Antibody substitutions against a DUF4286 family protein

The target is a DUF4286 family protein from Pseudomonadota, and the sequence used here may be a single domain of it.

Target: MKFTYVVLTNPTSPEDEAEFNRWYTEQHLKDVLRVPGVVSAQRYKRTEKQRGSGPQQWSYLALYECDAKDPDVVTNGIQERYNTPDMVISPTLAEARYACYFEPITDVVRKPGA

The binder is an antibody Fv with this starting sequence: VH: EVQLVESGGGLIQPGGSLRLSCVVSGFRISNNQMSWIRQAPGKGLEWVSVIFINGYTKYADSVKGRFTISRDSSQNTLYLQMNSLRAEDTAVYYCARRDVRTMAWGQGTLVTVSS VL: DIQMTQSPSPLSASVGDRVTITCQASQDIDKYLNWYQQKPGKAPKLLIHDASTLEAGVPSRFSGSGSGTDFTFTISSLQPEDIATYYCQQIKTWLVTFGGGTKVEIK

Co-folded model of the target and the binder:
Amino acid sequence: MKFTYVVLTNPTSPEDEAEFNRWYTEQHLKDVLRVPGVVSAQRYKRTEKQRGSGPQQWSYLALYECDAKDPDVVTNGIQERYNTPDMVISPTLAEARYACYFEPITDVVRKPGA
Amino acid sequence: EVQLVESGGGLIQPGGSLRLSCVVSGFRISNNQMSWIRQAPGKGLEWVSVIFINGYTKYADSVKGRFTISRDSSQNTLYLQMNSLRAEDTAVYYCARRDVRTMAWGQGTLVTVSS
Amino acid sequence: DIQMTQSPSPLSASVGDRVTITCQASQDIDKYLNWYQQKPGKAPKLLIHDASTLEAGVPSRFSGSGSGTDFTFTISSLQPEDIATYYCQQIKTWLVTFGGGTKVEIK
Repeated sequence: MKFTYVVLTNPTSPEDEAEFNRWYTEQHLKDVLRVPGVVSAQRYKRTEKQRGSGPQQWSYLALYECDAKDPDVVTNGIQERYNTPDMVISPTLAEARYACYFEPITDVVRKPGA
Repeated sequence: EVQLVESGGGLIQPGGSLRLSCVVSGFRISNNQMSWIRQAPGKGLEWVSVIFINGYTKYADSVKGRFTISRDSSQNTLYLQMNSLRAEDTAVYYCARRDVRTMAWGQGTLVTVSS
Repeated sequence: DIQMTQSPSPLSASVGDRVTITCQASQDIDKYLNWYQQKPGKAPKLLIHDASTLEAGVPSRFSGSGSGTDFTFTISSLQPEDIATYYCQQIKTWLVTFGGGTKVEIK
């Protein structure tokens, strides 16, 4: 089945942000991509301008596209690697984070006539 | 300071049950991969069980179905429930916290299974 | 599972001898190998991590080398207090595994 692993994170402090981004981009994405069932990864930074004043507690997003028997394949693969040499976790990663699996309920919908 | 203190060992007859405890300090148990490792008298070190940060557990084949690892985050304590004990389960049982490159160990608690 | 094969077991040597213990992993473990000293009735004590990095307070007569699958632990000049059993441990994967141990005795 196909699903998206959505991860929202912060660095531990503004002083840690540069190392957080270096570690995440240069090491962590690759380590997660080695987990069975993870197909692709992309990182995003929250833009300064937003539509509203709602909750904006997360500065960074990672989207992992997955294809596996079920999400437990990815969960177990991550847990077996987490904080080992196969997936070193930076101390600059804030403990509080959002992580959730979502499955598509539509095909990609595109603007007509584009 | 990181400390791990095991307790609950003792003498038990074959077929009996025993629950080991490991109280930890200097870190939160729920944020760490925790293991039980044992050593039979005069023998080497043998991994027994692990509980991962997400609560998933794994067991050595020799104890699977008889032993249960668990934790209590409010008491910062790791447990090993040992059922249907056999003479070959006689060992010093160590509580361990896994870090990336090293482990922190307790001093161990002796379990003796004899008739 | 990664099997760790340790040799010799046991080992007898004289005070002042160079002692060499080897450990072979069944798969590439890079440098993620630890060496422990265990004295009777005591918990294992970490001496070396990352194959060659001495822990604080460990005497310089202890050393480690190697990477990949083949690792060596050396005591450059055996002292009476070094009588112990020595274990290697791979820590590359979630399932840590240990060598069978080398009991070092004085002749």

The site on the target takes in a helical stretch from Thr75 to Glu80, the following loop from Tyr82 to Val88, and loop residues Glu95 to Arg97. Binder residues carry H: for the heavy chain or L: for the light chain and are numbered sequentially along each chain. Residues without a prefix belong to the target. All structures and binding outcomes here come from computational prediction, not from measurement. Each candidate is made from, and compared with, the best design so far, called the parent.

Problem 1. H:Asn54 in CDR-H2 rests against Gln79 on the target helix, and H:Arg98 in CDR-H3 against Thr84 in the loop. What does H:N54S/H:R98S do?

Solution. The candidate ranks far worse and has no reliably predicted pose. Both side chains get shorter, but this pair alone cannot show which matters. The starting design remains the parent.

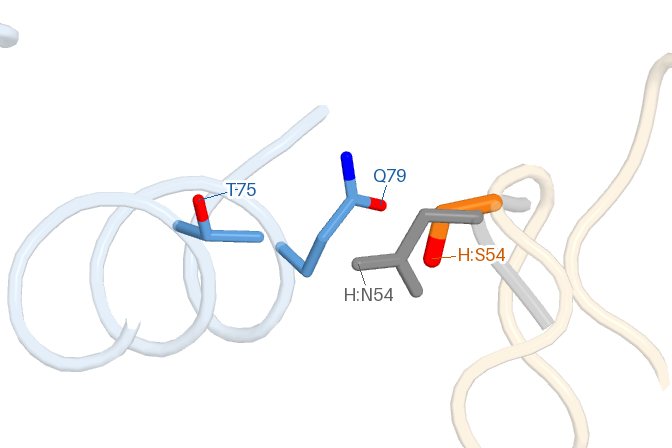
H:N54S is laid onto the parent's pose, with the old side chain gray, the new one orange, and target Thr75 and Gln79 blue. Throughout, dashed lines are the polar contacts of just the one model drawn; a bond that most other predictions lack is treated as absent in the text.

Problem 2. What happens with H:N54S alone, which changes the residue beside Gln79 and leaves H:Arg98 in place?

Solution. It also ranks far worse, and its placement on the target is uncertain. Serine is still polar, so the likely loss is the reach or the amide group of asparagine.

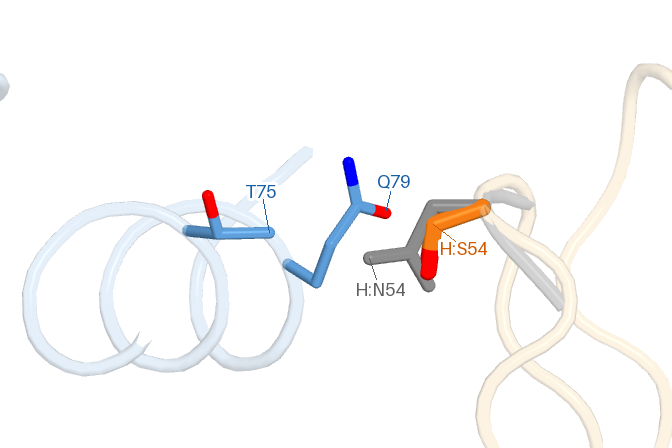
H:N54S is overlaid on the parent's pose near target Thr75 and Gln79.

Problem 3. In CDR-H2, H:Phe52 lies against Gln79 and Glu80, while H:Ile53 contacts Tyr82. How does H:F52W/H:I53A fare?

Solution. The pair is computed to be unfavorable, and no dependable pose emerges. The larger ring may crowd the helix, or alanine may leave Tyr82 uncovered, but the two effects cannot be separated.

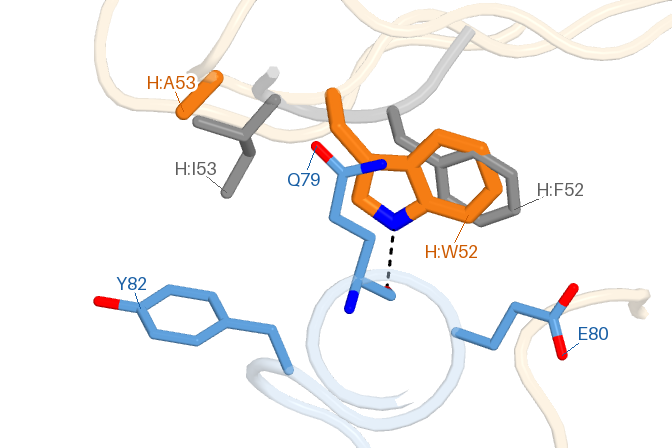
H:F52W/H:I53A is shown with target Gln79, Glu80 and Tyr82.

Problem 4. H:Gln33 in CDR-H1 only grazes Tyr82. What comes of placing an aromatic ring there with H:Q33Y?

Solution. The candidate ranks far worse. Its contacts cannot be read with confidence, though a bulky, rigid ring may not fit where flexible glutamine does.

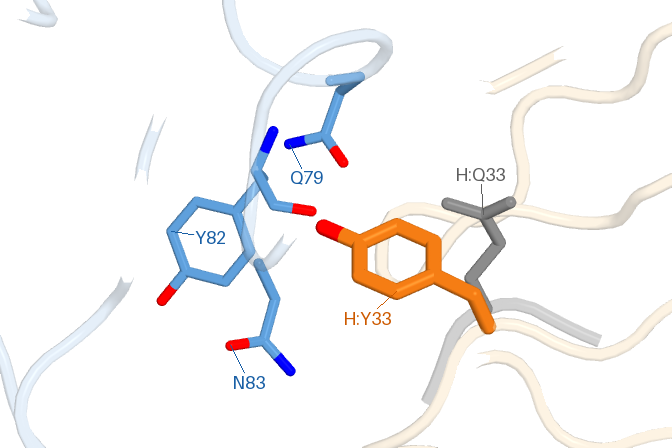
H:Q33Y is laid onto the parent's pose beside target Gln79, Tyr82 and Asn83.

Problem 5. H:F52Y adds a hydroxyl to the ring that meets Gln79 and Glu80. What is the effect?

Solution. The substitution is computed to be strongly unfavorable, leaving no trustworthy pose. A hydroxyl needs room and, if buried, a hydrogen-bond partner. This spot may offer neither.

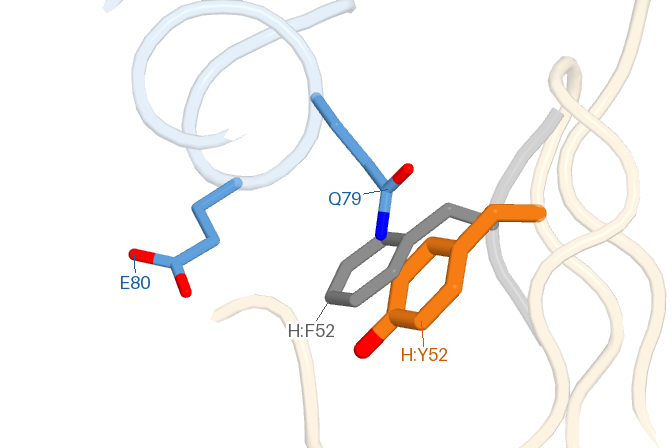
H:F52Y appears next to target Gln79 and Glu80.

Problem 6. H:Arg98 reaches Thr84 in the target loop. How does H:R98S do on its own?

Solution. It ranks far worse, again without a settled pose, so either half of the first candidate is damaging by itself. Serine gives up both length and positive charge, and either could matter here.

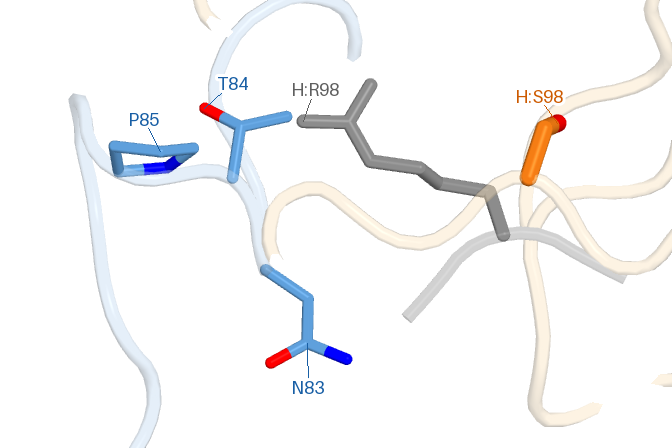
H:R98S is overlaid on the parent's pose with target Asn83, Thr84 and Pro85.

Problem 7. L:Ile91 in CDR-L3 makes only glancing contact with Pro85. What follows from L:I91N, which puts in a polar residue of similar size?

Solution. The candidate ranks far worse and cannot be placed reliably. So faint a contact hardly explains this. Isoleucine may instead support the antibody's own loops through hydrophobic packing.

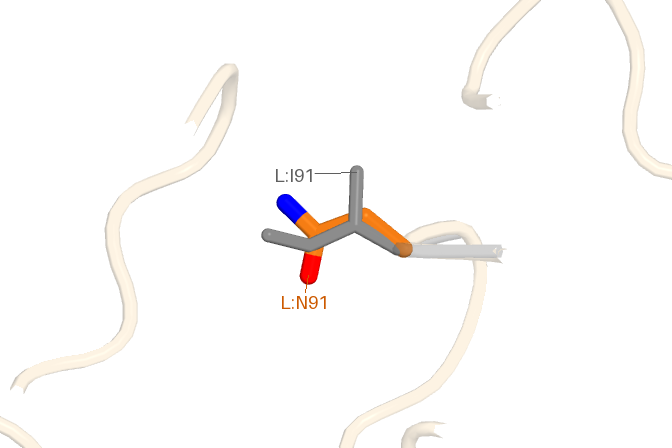
L:I91N is laid onto the parent's pose, with no target residue near enough to draw.

Problem 8. L:I91V keeps that residue at the fringe of Pro85 hydrophobic and branched, but one carbon smaller. How does it rank?

Solution. It ranks worse, though by less than asparagine, and its pose is also uncertain. Together the two results suggest that both hydrophobicity and size count at this position.

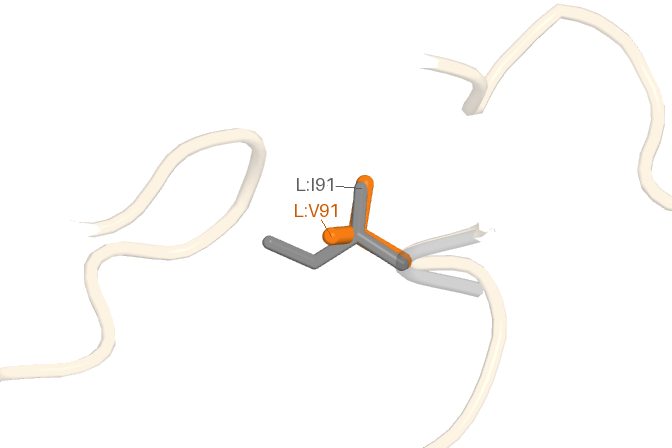
L:I91V is shown with no target residue within drawing range.

Problem 9. H:Tyr56 in CDR-H2 lies on Thr75 and Asn76, and L:Lys92 in CDR-L3 forms a salt bridge with Asp86. What does H:Y56N/L:K92R do?

Solution. It ranks far better and becomes the parent, carrying both substitutions forward. H:Asn56 sits against Gln79 and hydrogen-bonds to it, while L:Arg92 keeps the Asp86 bridge and adds contact with Pro85. Elsewhere, packing is lost between H:Asn54 and Gln79 and between H:Val100 and Thr84.

An amide can both donate and accept hydrogen bonds, which plausibly suits glutamine, and arginine's broad end can pair with a carboxylate while the side chain leans on proline. Neither substitution is tested alone, so the gain belongs to the pair.

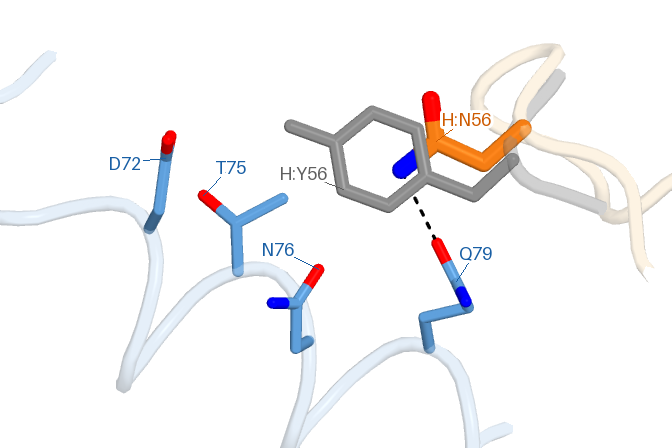
H:Y56N is shown among target Asp72, Thr75, Asn76 and Gln79.

Problem 10. L:Trp94 in CDR-L3 presses against Glu80. What happens when L:W94H puts a smaller, more polar ring there?

Solution. The change is computed to be strongly unfavorable. Histidine still touches Glu80, and H:Arg98 gains a hydrogen bond to the Asn83 backbone. However, the salt bridge from H:Lys58 to Glu80 and the hydrogen bond from H:Asn31 to Glu95 both disappear. The large indole may help hold Glu80 where the lysine can reach it.

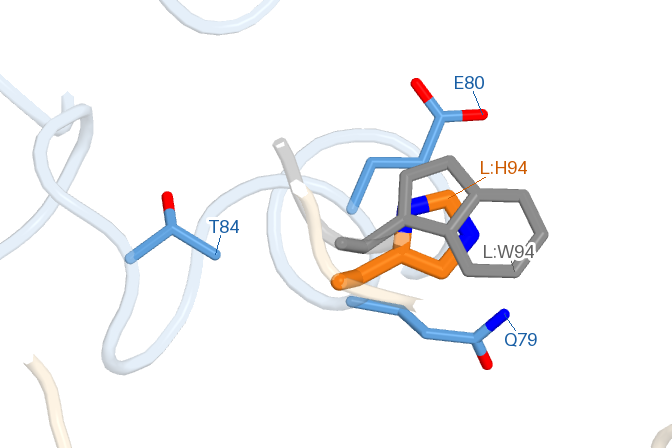
L:W94H appears with target Gln79, Glu80 and Thr84.

Problem 11. H:Arg98 still contacts Thr84 in the parent. How does H:R98K, with the same charge on a slimmer side chain, fare?

Solution. It ranks better and is kept in the new parent. H:Lys98 hydrogen-bonds to the backbone of Asn83. Taken with the serine result, this suggests that the position needs a long, positive side chain, and that lysine's compact tip fits the loop backbone more neatly than arginine's.

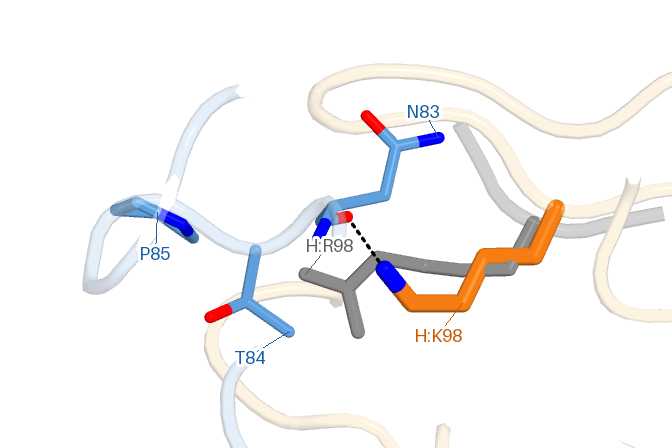
H:R98K is drawn beside target Asn83, Thr84 and Pro85.

Problem 12. In this parent, neither H:Ile29 nor H:Gln33 in CDR-H1 keeps a consistent contact with the target. What does H:I29N/H:Q33P bring?

Solution. The candidate ranks worse despite several new contacts. H:Pro33 meets Tyr82, H:Asn54 meets Thr75, the H:Arg28 backbone hydrogen-bonds to Glu95, and H:Asn31 hydrogen-bonds to the Glu95 backbone. The bridge from H:Lys58 to Glu80 is lost, however. That loss or a distorted CDR-H1 may outweigh the gains, and neither substitution can be singled out.

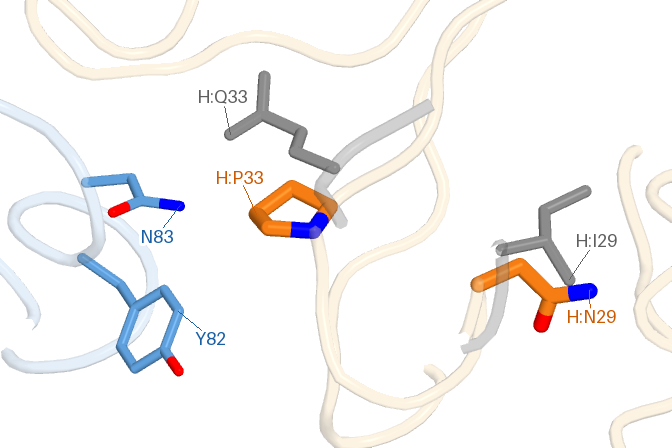
H:I29N/H:Q33P is shown with target Tyr82 and Asn83.

Problem 13. L:Leu95 in CDR-L3 has no persistent partner on the target. What is the result of giving it a charge with L:L95R?

Solution. It ranks far worse. Arginine finds no lasting partner either, and H:Lys58 again loses its bridge to Glu80. The effect is probably indirect, perhaps through disturbed packing between the two antibody chains.

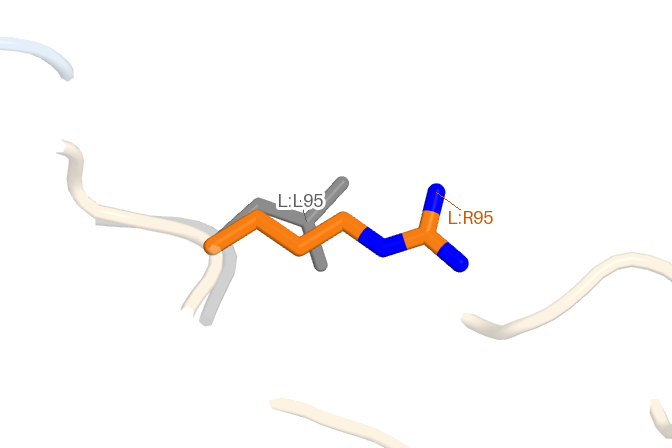
L:L95R is pictured with no target residue close enough to include.

Problem 14. The ring of L:Tyr32 in CDR-L1 lies against Pro85. How does the aliphatic replacement L:Y32L compare?

Solution. It is computed to be strongly unfavorable. Leucine still touches Pro85, so the contacts do not explain the drop. Aromatic faces often pair well with proline rings, and leucine may be a poor substitute in that role.

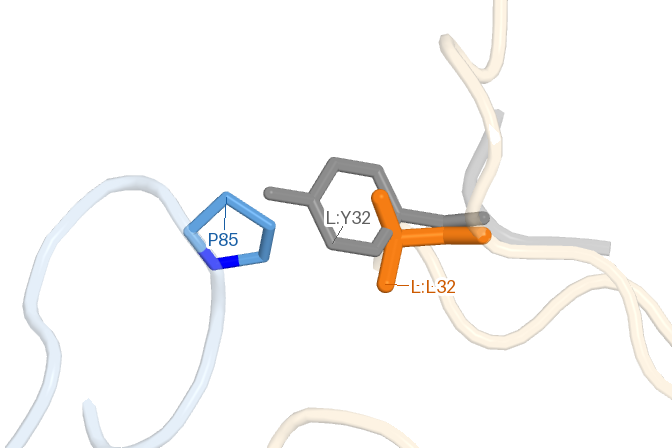
L:Y32L is shown beside target Pro85.

Problem 15. H:Arg28 in CDR-H1 forms a salt bridge with Glu95 in the current parent. What does H:R28Y do?

Solution. The candidate ranks far worse. Tyrosine rests on Glu95 and hydrogen-bonds to it through its own backbone, but cannot supply a salt bridge. A positive charge near this glutamate seems to be worth more than those contacts.

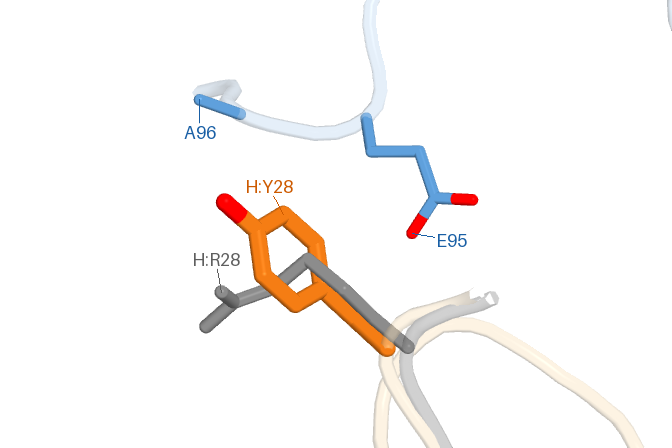
H:R28Y is shown near target Glu95 and Ala96, with the parent laid onto the candidate's pose.

Problem 16. H:Asn54 now hydrogen-bonds to Gln79. What happens when H:N54W presents a large aromatic surface to the helix?

Solution. The substitution is computed to be strongly unfavorable. Tryptophan settles on Thr75 and Ile78, and the hydrogen bond is gone. The added nonpolar contact apparently cannot make up for an amide that matches Gln79.

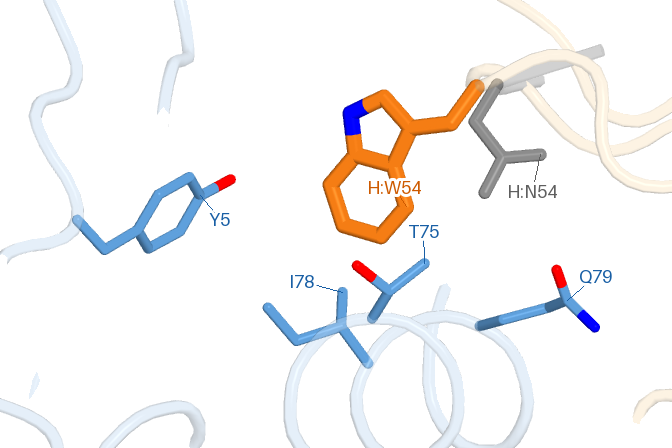
H:N54W appears among target Tyr5, Thr75, Ile78 and Gln79.

Problem 17. Next door, H:Ile53 contacts Tyr82. How does the aromatic substitution H:I53F fare?

Solution. It is computed to be favorable, and this candidate becomes the parent. H:Phe53 keeps Tyr82 and also reaches Ile78 and Gln79. The ring probably covers the patch where helix meets loop more fully than isoleucine does, with no side-chain hydrogen bond to sacrifice.

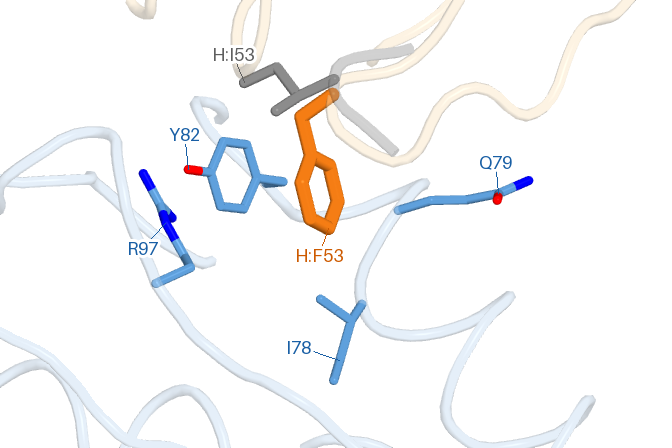
H:I53F is drawn with target Ile78, Gln79, Tyr82 and Arg97.

Problem 18. With H:Phe53 beside it, H:Asn54 still hydrogen-bonds to Gln79. What is the effect of H:N54A?

Solution. It ranks far worse, and the parent stands. Alanine only brushes Thr75 and Gln79, although H:Asn56 gains packing against Gln79. Since serine, tryptophan and alanine all fare poorly here, the position likely depends on asparagine's particular length and amide.

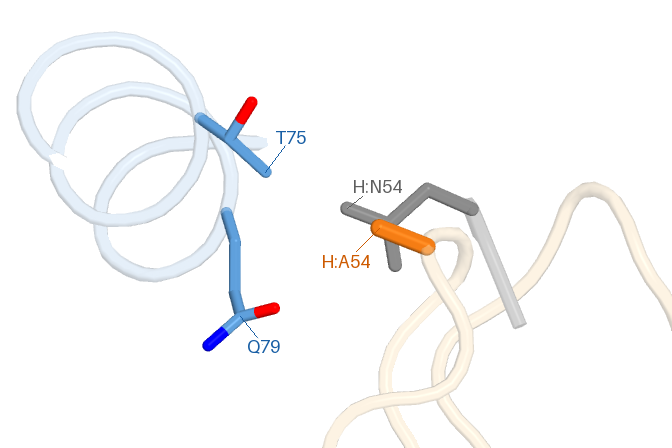
H:N54A is shown near target Thr75 and Gln79.

The best design overall is candidate 17, which carries H:I53F/H:Y56N/H:R98K/L:K92R. It ranks far better than the start, and its interface is predicted with confidence.

Final design: VH: EVQLVESGGGLIQPGGSLRLSCVVSGFRISNNQMSWIRQAPGKGLEWVSVIFFNGNTKYADSVKGRFTISRDSSQNTLYLQMNSLRAEDTAVYYCARKDVRTMAWGQGTLVTVSS VL: DIQMTQSPSPLSASVGDRVTITCQASQDIDKYLNWYQQKPGKAPKLLIHDASTLEAGVPSRFSGSGSGTDFTFTISSLQPEDIATYYCQQIRTWLVTFGGGTKVEIK

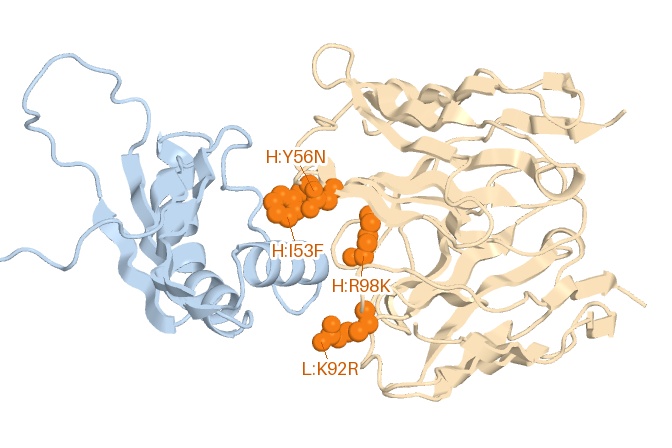
The whole final complex shows the target in pale blue and the binder in pale orange, with side chains that differ from the start as orange spheres.

Along the target helix, the predictions favor aromatic rings alongside small amides. H:Phe52 lies on Gln79, H:Phe53 spans Ile78, Gln79 and Tyr82, and H:Asn54 and H:Asn56 both hydrogen-bond to Gln79. Glu80 takes a salt bridge from H:Lys58 and the large ring of L:Trp94.

Along the target loops, they favor long, positive side chains backed by close packing. H:Lys98 bonds to the Asn83 backbone, and H:Val100 contacts Asn83, Thr84, Pro85 and Val88. Pro85 meets both the aromatic L:Tyr32 and L:Arg92, which also pairs with Asp86. At Glu95, H:Asn31 bonds to the backbone, while H:Arg28 makes a packing contact in the final model instead of its earlier salt bridge. H:Asn56 and L:Arg92 are supported only as a pair.

The predictions argue against replacing H:Asn54, shortening H:98 to serine, putting tyrosine at H:28, H:33 or H:52, or using smaller residues at L:32 and L:94. They also favor keeping the hydrophobic L:Ile91 and L:Leu95, despite little or no contact with the target, and avoiding changes that cost the H:Lys58 bridge to Glu80, even when new contacts appear elsewhere.